# Designing a minibinder against YhbY

The binder covers a surface of YhbY made of an arginine-rich helix, a short strand beside it and a nearby loop that runs into another helix. This target is a ribosome assembly RNA-binding protein from Desulfacinum, and the binder is a helical protein of 73 residues.

Target sequence: MSGKQRGHLKSLAHKLRPVARIGQEGITPGVISEIRKQLLHHELIKVKWADLSSEEGPKKEQARQLARRVGAHFVQLLGHNVVLYRAPDAGAMEDGRAPKIRLP

Starting binder: SEEEEEREERLLAEAREIVAVLIEEFREDVRRGGRKALESFLRNTGPNYAEDSERVGRWVYDTFLAVYEEVVA

The two are predicted to dock like this:
Amino acid sequence: MSGKQRGHLKSLAHKLRPVARIGQEGITPGVISEIRKQLLHHELIKVKWADLSSEEGPKKEQARQLARRVGAHFVQLLGHNVVLYRAPDAGAMEDGRAPKIRLP
Amino acid sequence: SEEEEEREERLLAEAREIVAVLIEEFREDVRRGGRKALESFLRNTGPNYAEDSERVGRWVYDTFLAVYEEVVA
């Protein structure tokens, strides 16, 4: 993902409210499943990670690991919010989901 | 270095786990959308690993390609 594409996604993301949360138990299978469901619906989402802490390593690297585990691009870590993007899969477009984001 | 090789092996182990979870969804998407589904998965998944390790990123890319070829054969 290019810097221009990432900048576009950051601009779109500033108005988003979190649609999923990561609690004290961290990245659990249930959290992964919920985030993947949200990405299918919304392509670009914000995830609140209230207990994100540098005690377990750099916060940005933890956010990149989250993105890998849910099959999405890491867009931004802003405070305790992680912004994730997944381009629509071919099947997802038939279900009347959120409009396709066009990347530059 | 030995530390870099160990890091890449841990990342590869993670990738094998995560790809195994994604692969059945990927097969279904290929059956419906063919090459477009392959392009979508490679666009979303491969770069996530390549940013941390070129070797692991290549493995992920090759794995999705191999499964794609199996499904369309």

All structures and binding effects here come from computation, not from measurement. Every mutation is in the binder, and each variant is made from the best design so far and compared with it.

## The target helix from Glu61 to Arg69

Is changing glutamate 14 to tyrosine and phenylalanine 41 to glutamine likely to hurt the interaction?

Prediction: Yes, it likely hurts, and both mutations are dropped. In the binder's first helix, Glu14 packs against target Gln65 and forms a salt bridge with target Arg68. Phe41, in the second helix, has no steady target contact. The variant has no reliable pose, perhaps because tyrosine lacks the negative charge or because Phe41 supports the binder's fold.

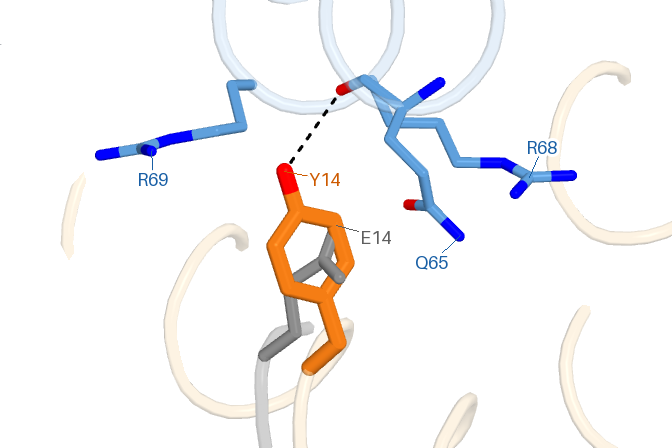
Glutamate 14 to tyrosine near target Gln65, Arg68 and Arg69, with the old side chain gray, the new one orange and target residues blue. Throughout, dashed lines are the polar contacts of just the one model drawn; a bond that most other predictions lack is treated as absent in the text.

Is binding worse or better with arginine 7 to tyrosine and aspartate 52 to tyrosine?

Prediction: Far better, and both are carried forward. Arg7, in the first helix, has no steady target contact, whereas Tyr7 packs on target Glu61 and hydrogen-bonds to it. In the second helix, Tyr52 trades the aspartate's salt bridges with target Arg64 and Arg68 for packing on Arg64. Binder Leu11 loses its contact with Arg68. Tyrosine rings can lie along long charged side chains, which may explain the gain, though neither mutation is tested alone.

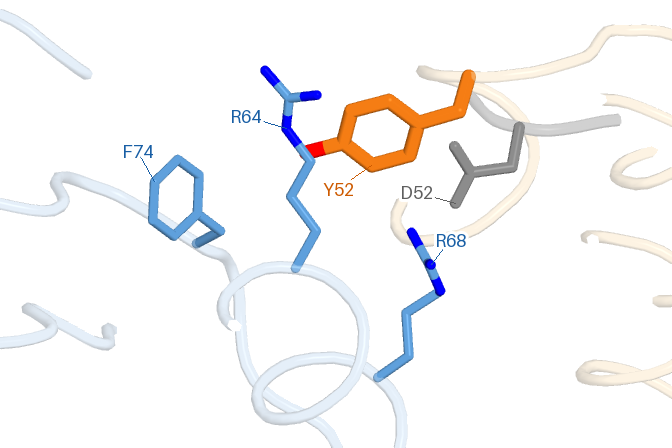
Aspartate 52 to tyrosine, with target Arg64, Arg68 and Phe74.

## Target His73 and the stretch from Arg86 to Glu94

Will the variant with arginine 43 to tyrosine and asparagine 44 to glutamine bind worse?

Prediction: Yes, far worse, so it is set aside. Both positions lie in the second helix. Arg43 makes a backbone hydrogen bond with target His73, packs on Ala87 and bonds to the backbone of Pro88. Asn44 packs on target Arg86 and Ala87 and bonds to the Ala87 backbone. No dependable complex emerges for the variant. Such bonds need precise reach, which either replacement could upset.

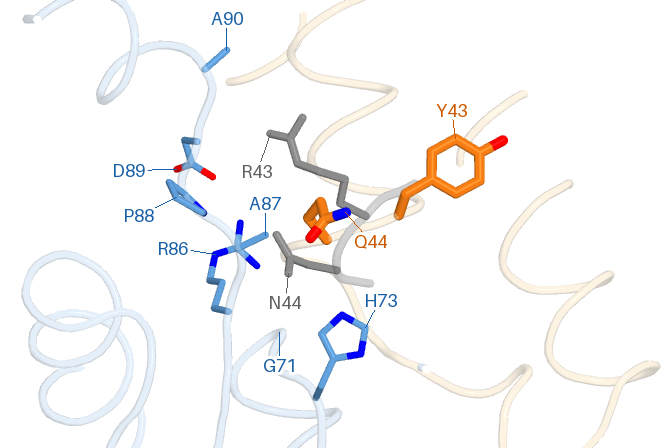
Arginine 43 to tyrosine and asparagine 44 to glutamine, laid onto the earlier pose near target His73, Arg86, Ala87 and Pro88.

Would changing asparagine 48 to proline hurt the interaction?

Prediction: Yes, badly, and the asparagine stays. Asn48, in the second helix, packs on target Arg68 and hydrogen-bonds to the backbone of target Ala72. The proline variant cannot be placed with confidence. Proline cannot donate that bond and can bend a helix, and this version of the binder may be unable to compensate.

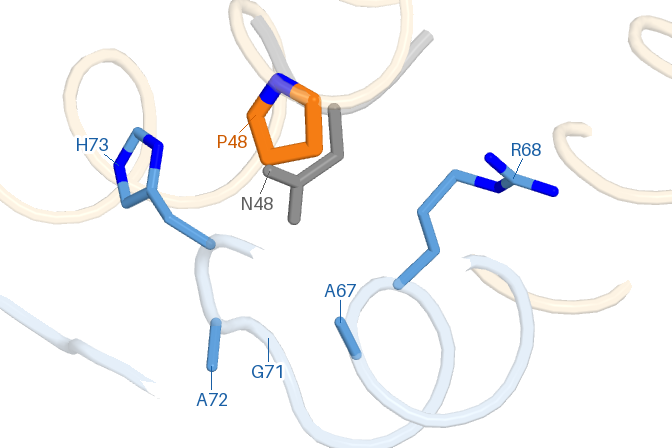
Asparagine 48 to proline, with target Arg68, Ala72 and His73.

Does glycine 33 to phenylalanine make binding worse or better?

Prediction: Better, and Phe33 is kept. Gly33, in the first helix, makes no steady target contact, while the new ring packs on target Ala90, Gly91 and Glu94. Small alanine and glycine residues leave an exposed surface that plausibly suits a flat ring. Elsewhere, binder Leu11 regains target Arg68 as Asn48 loses it, binder Ser40 packs on target Asp89, and binder Asn44 bonds to target His73.

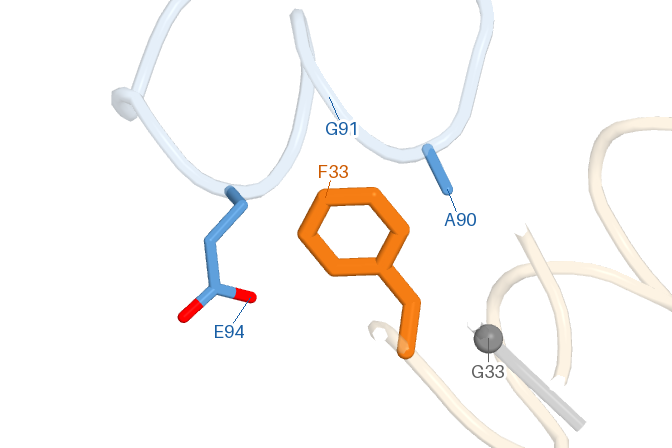
Glycine 33 to phenylalanine, with target Ala90, Gly91 and Glu94.

Is the variant with phenylalanine 33 to leucine and glutamate 51 to aspartate going to bind worse?

Prediction: Yes, far worse, and neither is kept. Leu33 only grazes target Gly91 and Glu94, where the ring packs well. In the second helix, Glu51 forms a salt bridge with target Arg6, but Asp51 merely brushes target Met1. Binder Ser40 also loses its packing on target Asp89. Both replacements are smaller and may simply fall short.

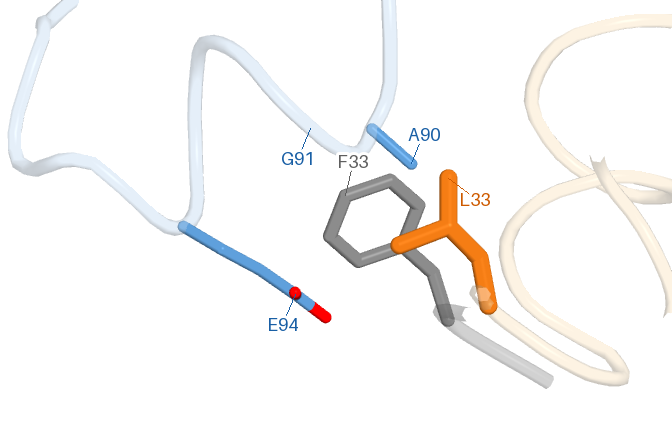
Phenylalanine 33 to leucine, with target Ala90, Gly91 and Glu94.

Are threonine 45 to isoleucine and asparagine 48 to proline likely to hurt the interaction?

Prediction: No, they should help, and both go forward. Thr45, in the second helix, hardly reaches target Gly71 and Arg86, whereas Ile45 packs on Gly71. Pro48 gives up the bond to target Ala72 but packs on Arg68 as well as His73. Binder Tyr52 gains a hydrogen bond to target Arg64, while Asn44 loses its bond to His73. Proline scores poorly in the earlier variant, so its effect seems to depend on context, which now includes Phe33 and Ile45.

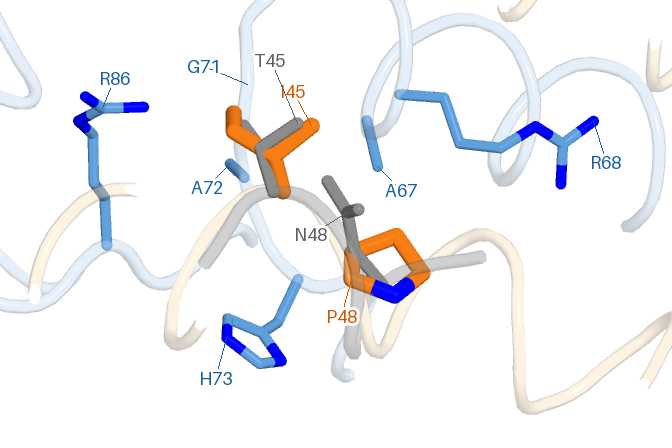
Threonine 45 to isoleucine and asparagine 48 to proline, with target Arg68, Gly71, His73 and Arg86.

Is binding worse or better with phenylalanine 33 to glycine and asparagine 44 to histidine?

Prediction: Neither; it is about the same, and the best design so far stands. Gly33 forfeits the ring's packing. His44 keeps the bond to the target's Ala87 backbone and adds hydrogen bonds to Arg86 and Asp89. Binder Ser40 also bonds to Asp89, while binder Tyr7, Arg43 and Ile45 lose contacts. The gains around histidine may offset these losses.

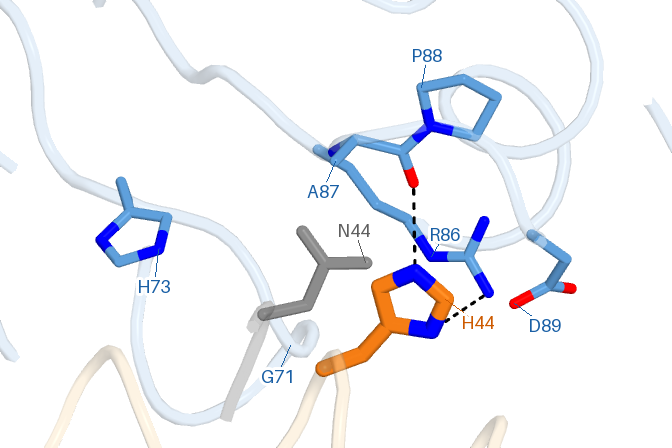
Asparagine 44 to histidine, with target Arg86, Ala87 and Asp89.

Will leucine 22 to isoleucine with proline 48 to aspartate bind worse?

Prediction: Yes, much worse, and both are discarded. Leu22, in the first helix, only skims target Arg36, while Pro48 packs on target Arg68 and His73. The variant yields no trustworthy pose. Aspartate may be costly to bury despite the nearby arginine, although isoleucine could also disturb the binder's own packing.

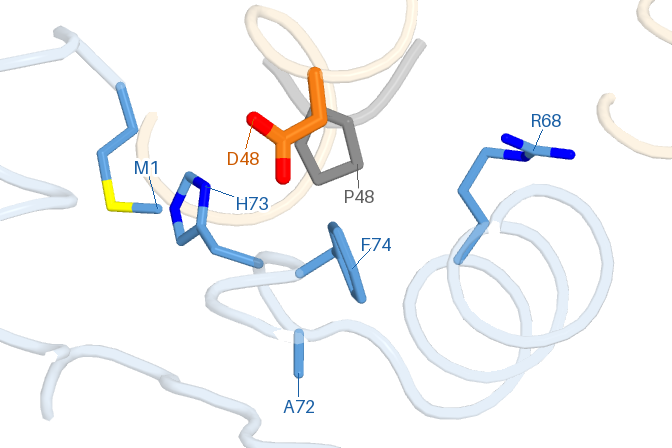
Proline 48 to aspartate, with target Arg68, Ala72 and His73.

## Target Gly71 and the surrounding surface

Could isoleucine 18 to arginine and isoleucine 45 to histidine hurt the interaction?

Prediction: No, they should improve it, and both are kept. His45 still packs on target Gly71 and adds a hydrogen bond to target Arg86, and binder Pro48 gains a backbone hydrogen bond with target Arg68. In the first helix, Arg18 packs on target Arg69 as isoleucine does, but brings positive charge near target Arg36, which loses its salt bridge with binder Glu25. The new bonds may outweigh that cost, though the pair's effects cannot be separated.

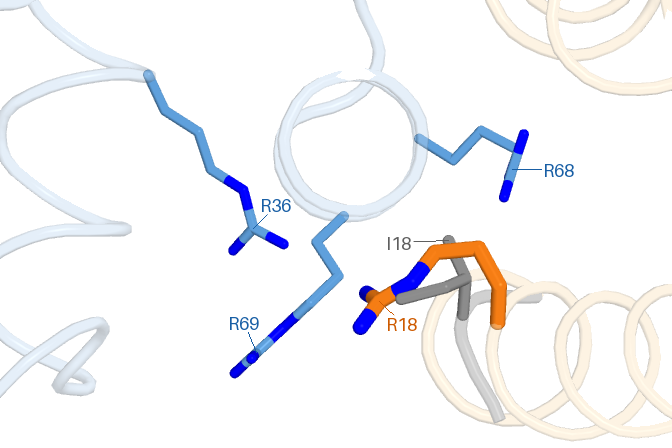
Isoleucine 18 to arginine, with target Arg36, Arg68 and Arg69.

Is binding worse or better with phenylalanine 33 to isoleucine?

Prediction: Far worse, so Phe33 stays. With the ring gone from target Ala90, Gly91 and Glu94, no convincing pose is found. This lone mutation suggests that being hydrophobic is not enough, since a short, branched side chain probably cannot cover the same surface.

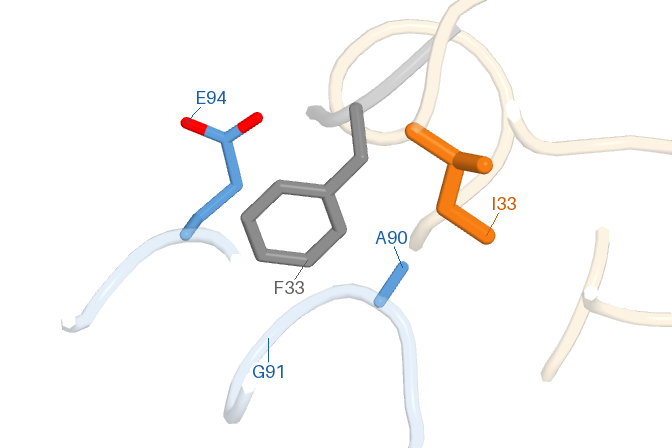
Phenylalanine 33 to isoleucine, laid onto the earlier pose near target Ala90, Gly91 and Glu94.

Is the variant with asparagine 44 to glutamine and histidine 45 to tyrosine going to bind worse?

Prediction: Yes, far worse, and it is dropped. Asn44 bonds to the target's Ala87 backbone and His45 to target Arg86, and with both replaced the binder's placement is uncertain. Each new side chain is longer and may overshoot its partner.

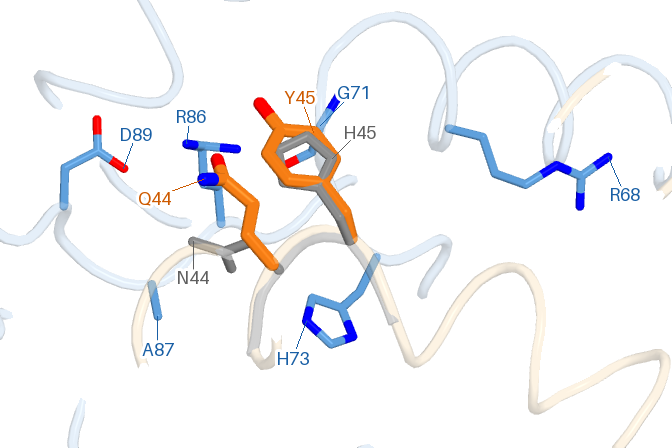
Asparagine 44 to glutamine and histidine 45 to tyrosine, laid onto the earlier pose near target Gly71, Arg86 and Ala87.

Are arginine 18 to alanine and phenylalanine 33 to leucine likely to hurt the interaction?

Prediction: Yes, severely, and neither is retained. Alanine removes the like charge near target Arg36, but is probably too short to pack on target Arg69. Leucine again replaces the ring on target Ala90, Gly91 and Glu94. There is no reliable pose to show which loss matters more.

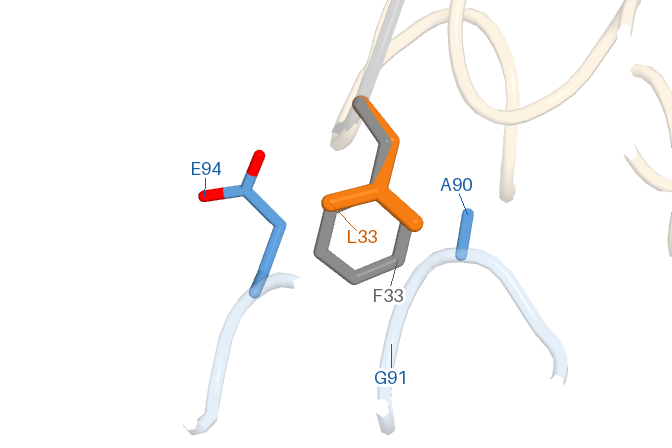
Phenylalanine 33 to leucine, laid onto the earlier pose near target Ala90, Gly91 and Glu94.

Does binding get worse or better with phenylalanine 33 to methionine and histidine 45 to tyrosine?

Prediction: Far worse, leaving the best design so far unchanged. The variant has no well-defined pose. Flexible methionine may be a poor substitute for the ring near target Gly91, and tyrosine may not fit where His45 meets target Gly71 and Arg86.

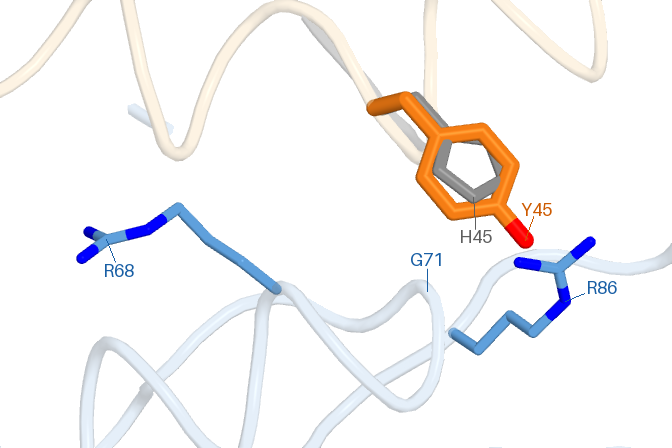
Histidine 45 to tyrosine, laid onto the earlier pose near target Arg68, Gly71 and Arg86.

Will the variant with lysine 36 to tryptophan and histidine 45 to asparagine bind worse?

Prediction: Yes, far worse, and it is not kept. Binder Lys36, in the second helix, lightly touches target Ala90 and Glu94, whereas Trp36 packs on target Met93. Asn45 loses the bond to target Arg86 and scarcely reaches Gly71, which may be the costly change. Binder Arg18, Arg32 and Asn44 all gain polar contacts, so the contacts only partly explain so large a drop.

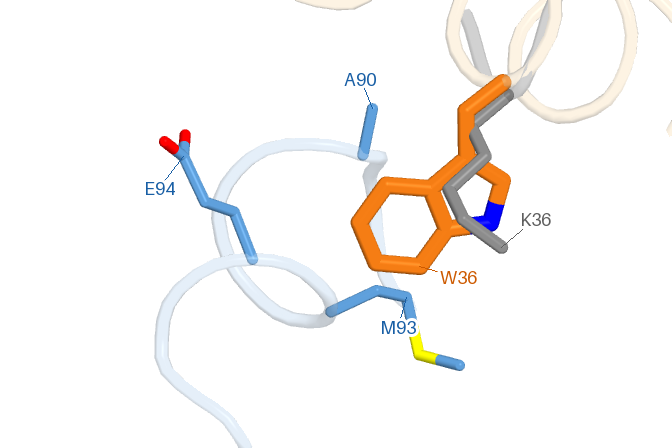
Lysine 36 to tryptophan, with target Ala90, Met93 and Glu94.

Would histidine 45 to tryptophan hurt the interaction?

Prediction: Yes, it likely hurts, so His45 stays. Trp45 packs on target Val70 as well as Gly71, but makes no hydrogen bond to target Arg86. Binder Pro48 also loses its backbone bond with target Arg68. Extra packing apparently does not repay those losses.

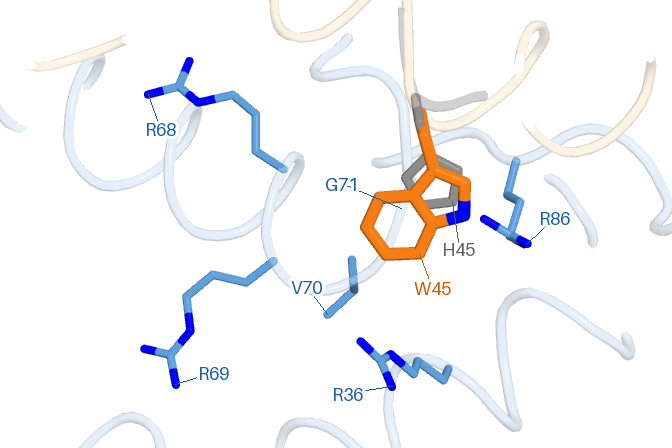
Histidine 45 to tryptophan, with target Val70, Gly71 and Arg86.

Is binding worse or better with proline 48 to valine and tyrosine 52 to lysine?

Prediction: Far worse, and both are dropped. Pro48 rests on target Arg68 and His73, and Tyr52 packs on and bonds to target Arg64. The variant cannot be positioned reliably. Lysine may be repelled by the arginines, and valine may change the local helix shape.

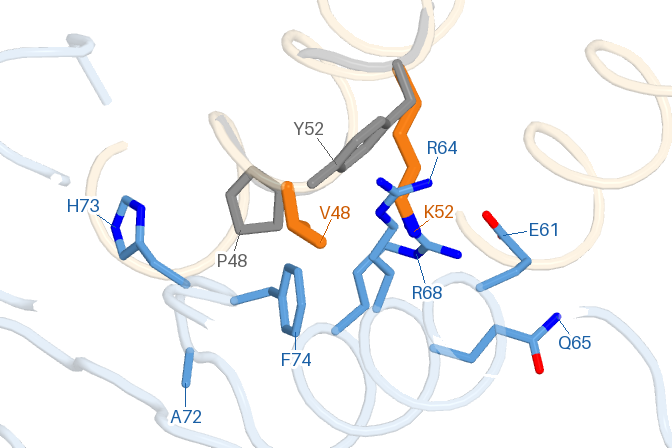
Proline 48 to valine and tyrosine 52 to lysine, laid onto the earlier pose near target Arg64, Arg68 and His73.

## The whole interface

The best design overall carries Tyr7, Arg18, Phe33, His45, Pro48 and Tyr52. It is predicted to bind far better than the starting design, and its modelled interface is confident.

Final binder: SEEEEEYEERLLAEARERVAVLIEEFREDVRRFGRKALESFLRNHGPPYAEYSERVGRWVYDTFLAVYEEVVA

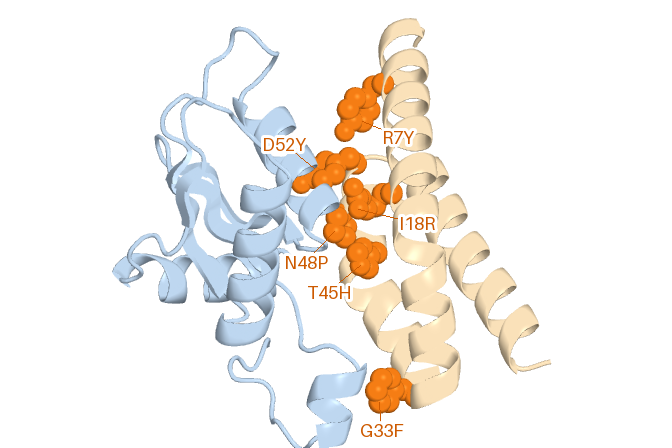
The final complex, with the target pale blue, the binder pale orange and side chains that differ from the start as orange spheres.

Along the target's arginine-rich helix, the predictions favor tyrosines at binder positions 7 and 52, against Glu61 and Arg64. Binder Leu11, Glu14, Pro48 and Tyr49 surround target Arg68, and binder Glu51 pairs with target Arg6. Proline at 48 is favored only in the later context, and the separate value of binder Arg18 on target Arg69 is unresolved.

Across the target's strand and loop, the predictions favor keeping binder Arg43 and Asn44 for their backbone hydrogen bonds, though histidine may also serve at 44. Position 45 does best with a compact ring that both packs on target Gly71 and bonds to Arg86. Position 33 favors a flat aromatic ring over target Ala90, Gly91 and Glu94.

The predictions argue most directly against isoleucine at binder position 33 and tryptophan at 45. Leucine or methionine at 33, glutamine at 44, tyrosine or asparagine at 45, aspartate or valine at 48, aspartate at 51 and lysine at 52 also look unfavorable, but each is seen only alongside another mutation.